Shaping a nanobody against a LytTR family regulator

Let's begin with the surface the binder covers. It is a patch of strands and neighbouring loops on a LytTR family transcriptional regulator from Emticicia, where hydrophobic and aromatic side chains lie among charged ones. Our binder is a nanobody. Every structure and every effect on binding that follows is computed, and none is measured.

Here is the target, possibly one domain of the full protein: MKTPIPNVHFPMIESGRIQIRGDRGKIKLPIKNILFLESEINYTIIYTTDGKKYLSAYTLGIYETLLTSKAEFVRTHRDTLVNMNHAETVEMHEDRRGMIKLNTGKQIQVSRRKIRMVIERNNELMRA

And here is the starting nanobody: QVQLVESGGGLVQAGGSLRLSCTASGYTDDVAAEAWYRQAPGKERELVAAIIFGIEKNYADSVKGRFTISRDNTKNTVSLQMDSLKPEDTAVYYCNAFMRINEDGSVTTFWGQGTQVTVSS

In silico complex, binder last:
């Protein structure tokens, strides 16, 4: 296990909300309101449906581990984890890279390695 | 209003050193993270170094062991000590900060105007 950053905890999930490592221990985000998460080296920017963003010292990989079993989150690129419940369309381009258009209009790039899995998850979500 | 002002750029010979400084004004008590980015002509801006929550320091692989990021809390200044400079370090260096604006814990990012670093061979 990597040594954690002093004075921080792993994120907790409780009642559909995730606590972020936002220095102000009282920040709990409804998972349903998380649009996508983006990595910046060792920290994660969490974008919410209301247009705000939050900074977390936990890595994107930690969030991927915690969120993919709780909601329809998919790792679309090395640096991006997307809540597919907010996906409007998923497209595959001729070079097998892809694009997710979110309900907010945001467009998210999908790597060639990930596009087939993303399409499969989107199809599963539409059938549910 | 938050303003970030960089200083310390200039011309230096390869193998030399420079120290960049970035001073923040405004909401200085609510800094969540600070970083240095650089952009060489014709290239995308890239992360060089960051301090997260004033403690965790992160570096791009290309500068590890040569660059050191640090913060002086009494002056609200973040610095980048650049040693063993190489011509490929030539770029405009930008200071970047993530500031908490409101009690909801969300952040807004701010950028400085940039300072030129030129490393001659």
């Amino acid at each position: 296990m990597k040594t954690p950053i002093p004075n921080v905890h792993f994120p907790m999930i409780e009642s559909g909300r995730i606590q972020i490592r936002g220095d102000r221990g009282k920040i709990k985000l409804p998972i349903k309101n998380i649009l996508f998460l983006e990595s910046e080296i060792n920290y994660t920017i969490i974008y919410t449906t209301d247009g705000k963003k939050y900074l977390s010292a936990y890595t994107l990989g930690i969030y991927e581990t915690l969120l993919t079993s709780k909601a329809e989150f998919v790792r679309t690129h090395r640096d991006t984890l997307v809540n597919m419940n907010h996906a409007e369309t998923v497209e595959m381009h001729e070079d097998r890279r892809g694009m997710i258009k979110l309900n907010t209009g945001k467009q998210i790039q999908v790597s060639r390695r990930k596009i087939r899995m993303v399409i499969e998850r989107n199809n599963e979500l539409m059938r549910a | 209003q938050v303003q970030l002002v960089e200083s310390g750029g200039g011309l230096v010979q390869a193998g030399g050193s420079l120290r960049l400084s970035c001073t923040a004004s405004g909401y200085t008590d609510d800094v969540a993270a600070e970083a240095w980015y650089r952009q060489a002509p014709g290239k995308e801006r890239e992360l060089v170094a960051a301090i997260i929550f004033g403690i965790e320091k992160n570096y791009a692989d290309s500068v590890k062991g040569r660059f050191t990021i640090s913060r002086d809390n009494t002056k609200n200044t973040v610095s980048l000590q650049m040693d063993s400079l190489k011509p490929e370090d030539t770029a405009v260096y930008y200071c970047n900060a993530f500031m908490r604006i409101n009690e909801d814990g969300s952040v807004t990012t701010f950028w400085g105007q940039g300072t030129q670093v030129t490393v001659s061979s």

Residues are numbered straight along each chain, without an antibody numbering scheme, and substitutions are always in the binder.

At the start, CDR1 offers D30 to target R24. In CDR2, I52 rests on target Y43, and F53 on target G22, D23, L55 and A57. In CDR3, F98 meets target I45, R100 pairs with target D23, and D104, S106 and V107 follow the target strand from K52 to Y54. Framework residues Y37 and L47 reach target E40 and I41.

In trial 1, I52W+D104E leaves the nanobody a weaker binder, by prediction. The variant cannot be placed with confidence, so we have only the old contacts to go on. Tryptophan may be too bulky against target Y43, or the longer glutamate may fit the salt bridge to target K52 less well. We keep the starting design.

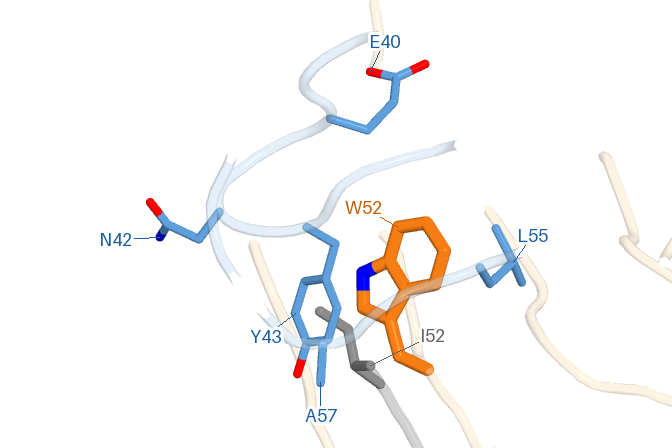
I52W near target Y43, L55 and A57, with the old side chain in gray, the new one in orange and target residues in blue. Each close-up shows one of several predicted models, with close polar atoms joined by dashes; the discussion ignores those that don't recur across predictions.

In trial 2, the binder with F53L+T109I should bind less avidly than the best design so far. Again the pose is uncertain. T109 only grazes target K53, whereas binder F53 spreads across target G22, D23, L55 and A57, so I suspect the loss of its broad ring, though the pairing prevents a firm answer.

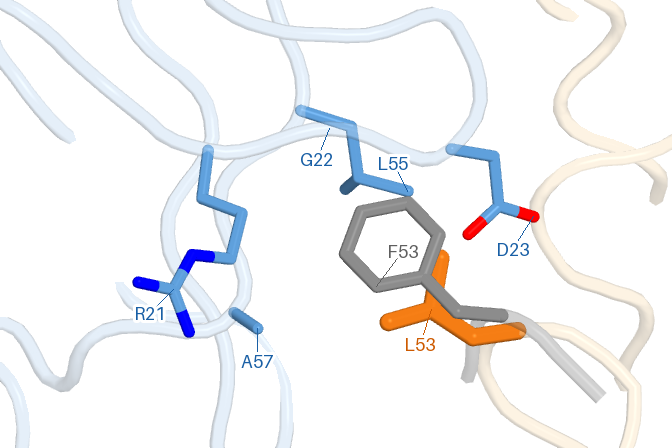
F53L beside target G22, D23, L55 and A57.

Trial 3 changes the binder by D104S+V107R, and the prediction is impaired binding. No reliable complex emerges. Serine gives up the charge that pairs with target K52. V107 lies against target K53 and shares a backbone hydrogen bond with it, so arginine there could bring two positive charges together.

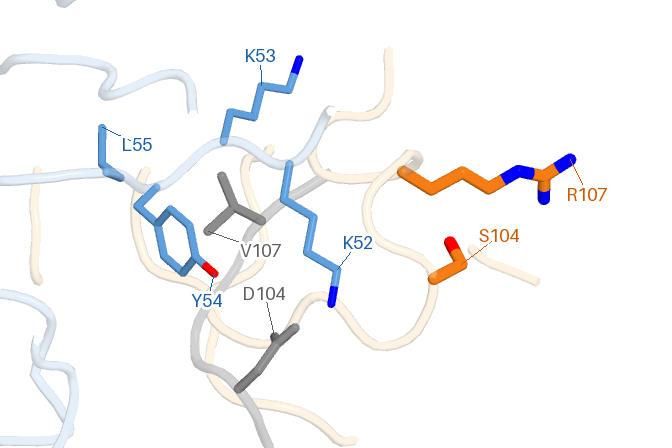
D104S+V107R laid onto the earlier design's pose, with target K52, K53 and Y54.

In trial 4, D104Y+V107D likely disfavors complex formation. You might expect aspartate to suit target K53, but this variant also has no dependable pose. It sacrifices the salt bridge to target K52, and aspartate is generally poorer than valine at holding an extended backbone. Either could be responsible.

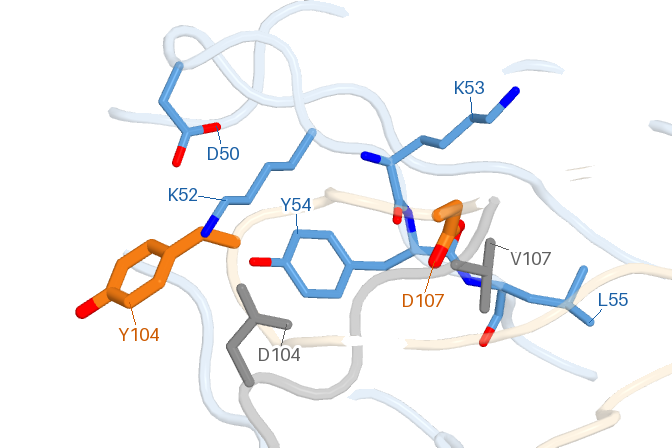
D104Y+V107D laid onto the earlier design's pose, with target K52, K53 and Y54.

Following D30S+E56Q in trial 5, the complex shows improved binding in the model. D30 loses its salt bridge to target R24, S30 finds no lasting partner, and position 56 has none before or after. The contacts don't explain this gain. Both substitutions are carried forward.

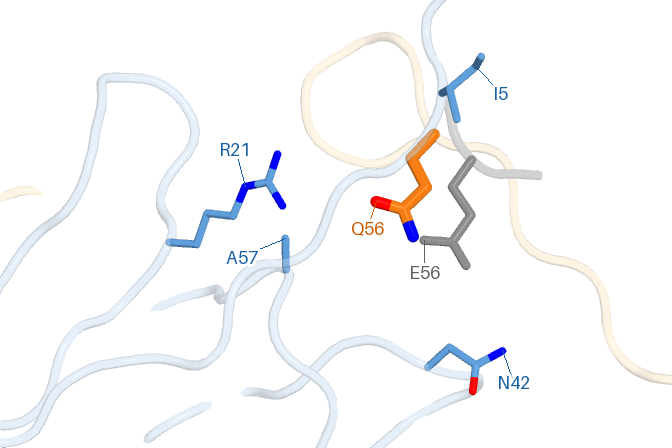
E56Q with target R21, N42 and A57.

In trial 6, R100F leaves the nanobody a far stronger predicted binder. The arginine forms a salt bridge with target D23, but it also sits close to the positive charge of target R24. Phenylalanine instead lies against target G22 and D23. Its neighbours adjust: binder S30 gains a hydrogen bond to target D23, binder F53 trades target G22 and D23 for R21, and binder N58 loses contact with target I41.

This is a single substitution, so it earns the credit. My reading is that it relieves a repulsion and sets a flat ring against a loop whose glycine leaves the backbone accessible. We build on this design from here.

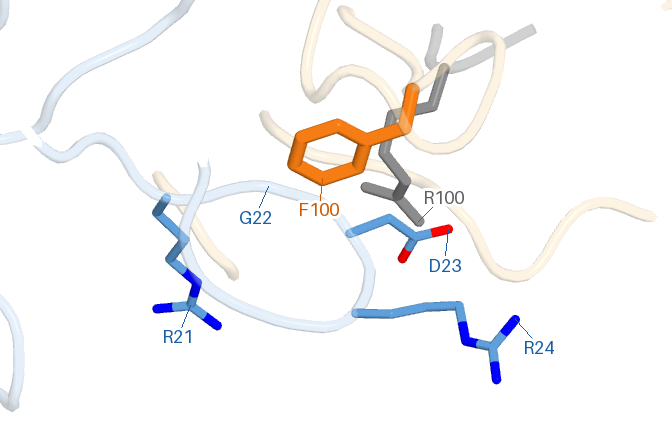
R100F at target R21, G22, D23 and R24.

In trial 7, the binder with F100G+E103S should bind far less avidly than the best design so far. Its placement becomes uncertain. E103 has no regular target partner, while glycine strips away the ring on target G22 and D23 and may loosen CDR3. That suggests removing the arginine's charge is not enough, although E103S could contribute to the loss.

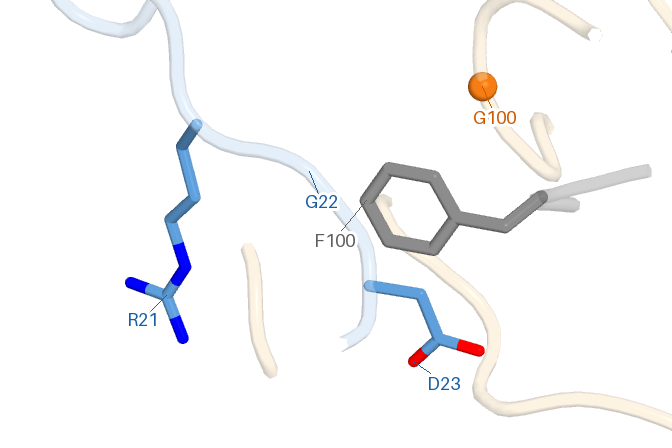
F100G laid onto the earlier design's pose, with target R21, G22 and D23.

Trial 8 changes the binder by A33L+K57I, and enhanced binding is predicted. Alanine only just reaches target L55, while leucine settles against both L55 and Y43. Position 57 makes no consistent contact in either form. Better filling of this hydrophobic patch is the natural explanation, though the two substitutions are never separated. Both join the best design so far.

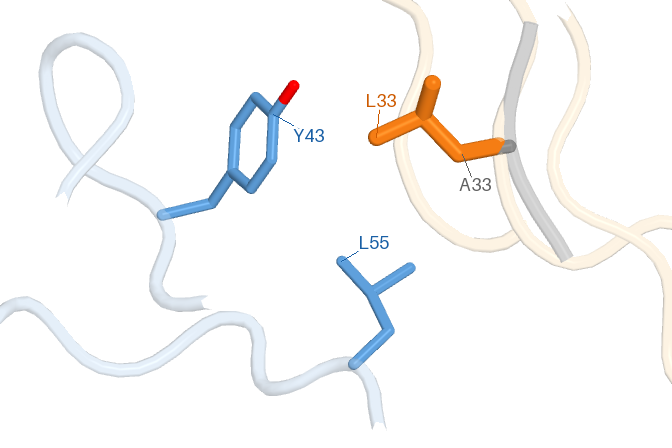
A33L next to target Y43 and L55.

In trial 9, I55V likely leaves complex formation about where it was. The isoleucine merely brushes target R21, and the shorter valine loses that touch, which apparently contributes little. We stay with isoleucine.

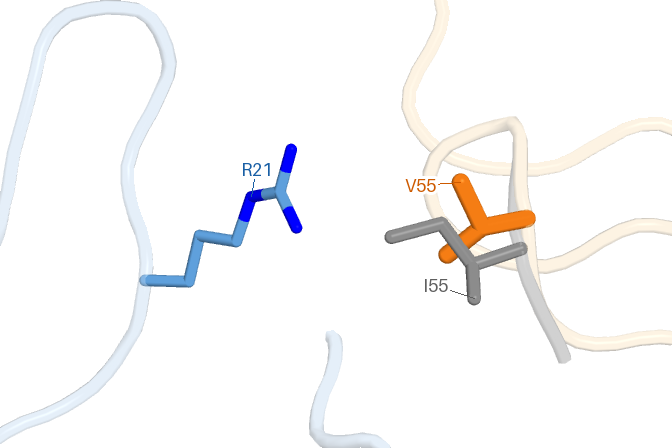
I55V near target R21.

Following D29E+T109V in trial 10, the complex shows essentially unchanged predicted binding. Position 29 loses a faint contact with target D23. T109 by now makes a hydrogen bond to target K53, which valine, similar in shape but lacking the hydroxyl, cannot keep. That bond seems dispensable, but neither substitution is adopted.

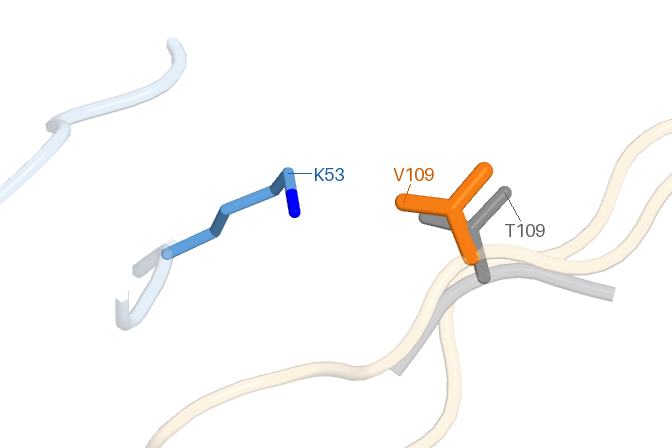
T109V beside target K53.

In trial 11, F53M+T109E leaves us with a weaker binder in the model. Glutamate gains a salt bridge to target K53, and binder V107 picks up target L55. Methionine, however, keeps only target R21 and L55, letting go of the S56 and A57 that phenylalanine also covers. Plausibly the new charge pair cannot repay the lost coverage, which would fit the earlier result with leucine at 53.

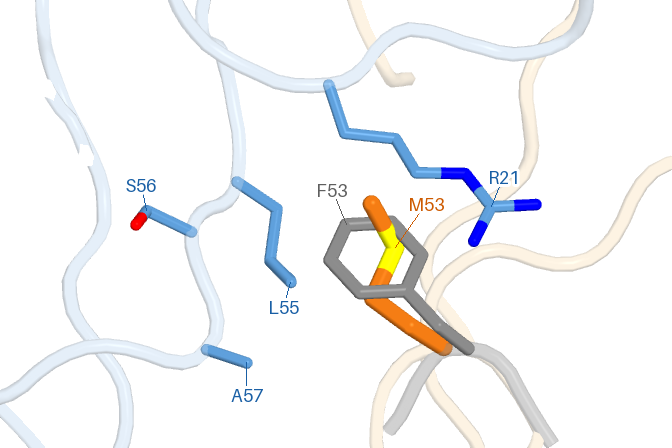
F53M with target R21, L55, S56 and A57.

In trial 12, the binder with L33P+I52Q should bind far less avidly than the best design so far. The model cannot settle on a pose. Both original residues lean on target Y43, and L33 on target L55 too. Proline constrains the backbone and glutamine brings a polar amide to a greasy spot, so either might disrupt this cluster.

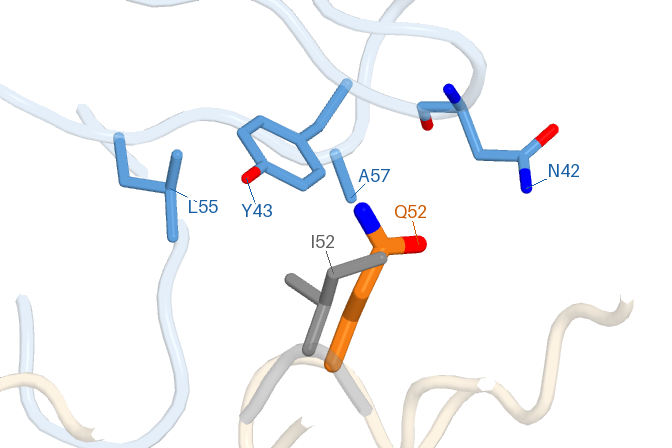
I52Q among target N42, Y43, L55 and A57.

Trial 13 changes the binder by A32K+F98E, and the computed result is a large impairment. There is no trustworthy pose to inspect. Beforehand, F98 rests on target I45 and L55, with A32 at the fringe of L55. Placing charges against these hydrophobic residues probably costs both packing and favorable contact with water.

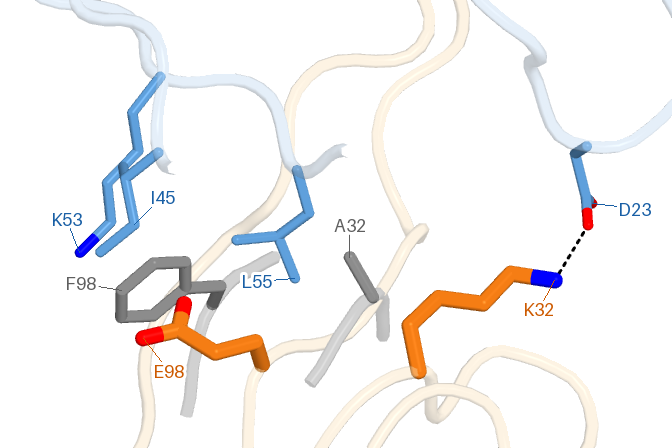
A32K+F98E with target D23, I45, K53 and L55.

In trial 14, F98N+V107R likely disfavors complex formation, and strongly. Here too the binder's position is unresolved. Asparagine is neutral, but small and polar for target I45 and L55, and arginine replaces a valine that now lies along target K53 and Y54. Both sites may prefer a nonpolar side chain.

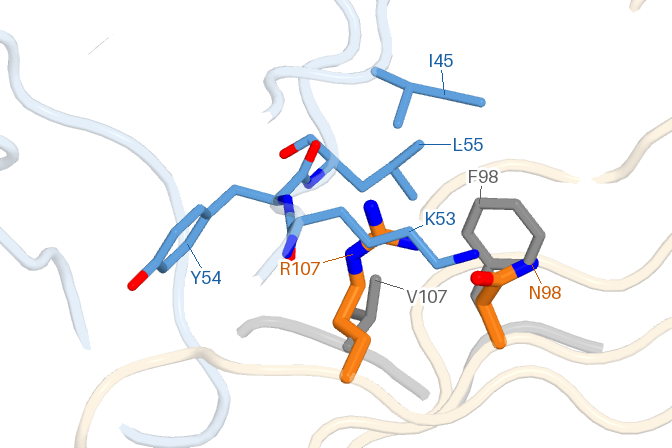
F98N+V107R laid onto the earlier design's pose, with target I45, K53, Y54 and L55.

Following D104L in trial 15, the complex shows impaired binding in the calculation. Aspartate both lies against target K52 and forms a salt bridge with it. Leucine loses all that and only skims target I27 and Y54. With one substitution, we have direct evidence that the aspartate matters, probably through this charge pair.

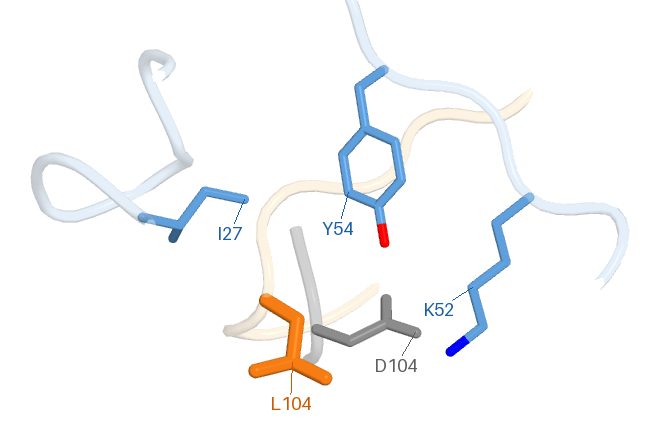
D104L near target I27, K52 and Y54.

In trial 16, I52V leaves the nanobody about as good a binder, as predicted. Valine keeps target Y43 and adds L55, while binder N58 comes to rest on target N42. A slightly smaller hydrophobic side chain seems to do the same job, and isoleucine stays.

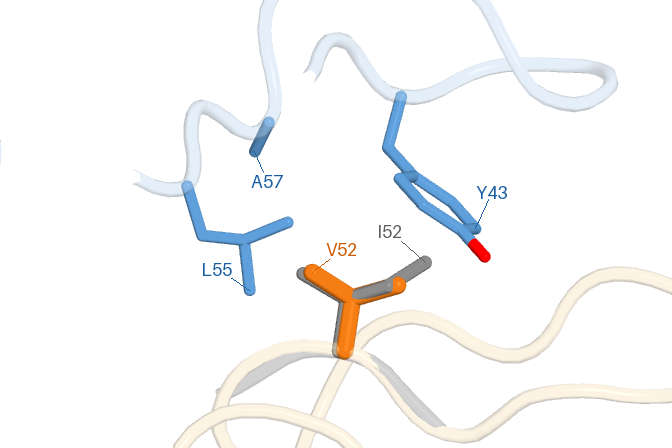
I52V with target Y43, L55 and A57.

In trial 17, the binder with I52F+F98L should bind about as avidly as the best design so far. The new ring at 52 contacts target Y43 and L55, leucine at 98 only lightly reaches target I45 and L55, and binder F53 loses target A57. Gains and losses may cancel, or both positions may tolerate some resizing as long as they stay nonpolar. The pair is not kept.

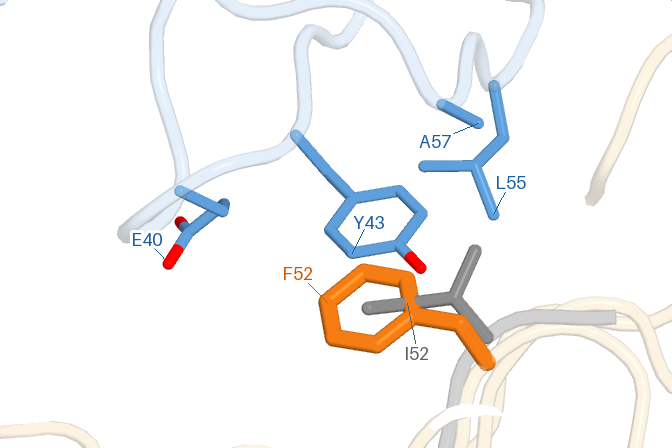
I52F with target E40, Y43, L55 and A57.

Trial 18 changes the binder by I55D+D104K, and predicted binding is impaired. D55 gains a salt bridge to target R21, and binder N58 gains contact with target N42. But lysine at 104 abandons target K52, whose charge it now shares, and just grazes target I27 and Y54. As with leucine there, losing the aspartate probably accounts for the decline.

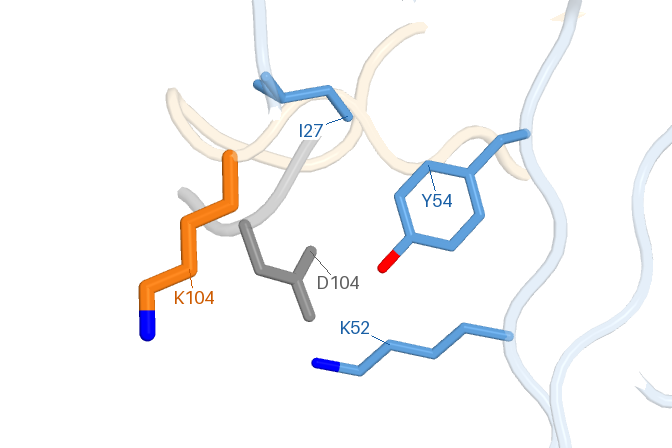
D104K near target I27, K52 and Y54.

The best design overall is therefore the one from trial 8, carrying D30S+A33L+E56Q+K57I+R100F. It is predicted to bind far better than the start, with a confidently modelled interface.

Here is its sequence: QVQLVESGGGLVQAGGSLRLSCTASGYTDSVALEAWYRQAPGKERELVAAIIFGIQINYADSVKGRFTISRDNTKNTVSLQMDSLKPEDTAVYYCNAFMFINEDGSVTTFWGQGTQVTVSS

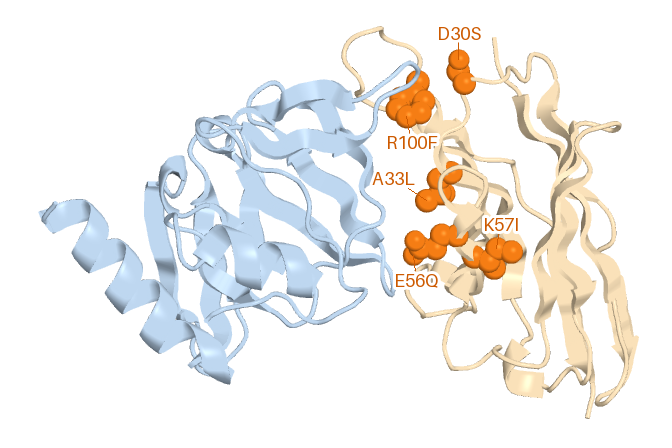
The whole final complex, with the target in pale blue, the binder in pale orange and side chains that differ from the start as orange spheres.

So what does this target want from a binder? The predictions favor nonpolar cover over target Y43, I45 and L55, supplied by binder positions 33, 52 and 98, with leucine at 33 and some freedom of size at the other two. They favor phenylalanine at 53, across target R21 and L55 to A57, and above all at 100, against target G22 and D23. Along the target strand from K52 to Y54, they favor aspartate at 104 and, less certainly, valine at 107, which keeps a backbone hydrogen bond to target K53.

They argue against a positive charge at 100 beside target R24, against polar or charged side chains on the hydrophobic patch, and against giving up the pairing with target K52. New salt bridges from positions 55 and 109 do not rescue variants that surrender other contacts, so the predictions favor securing the packing and the aspartate at 104 first.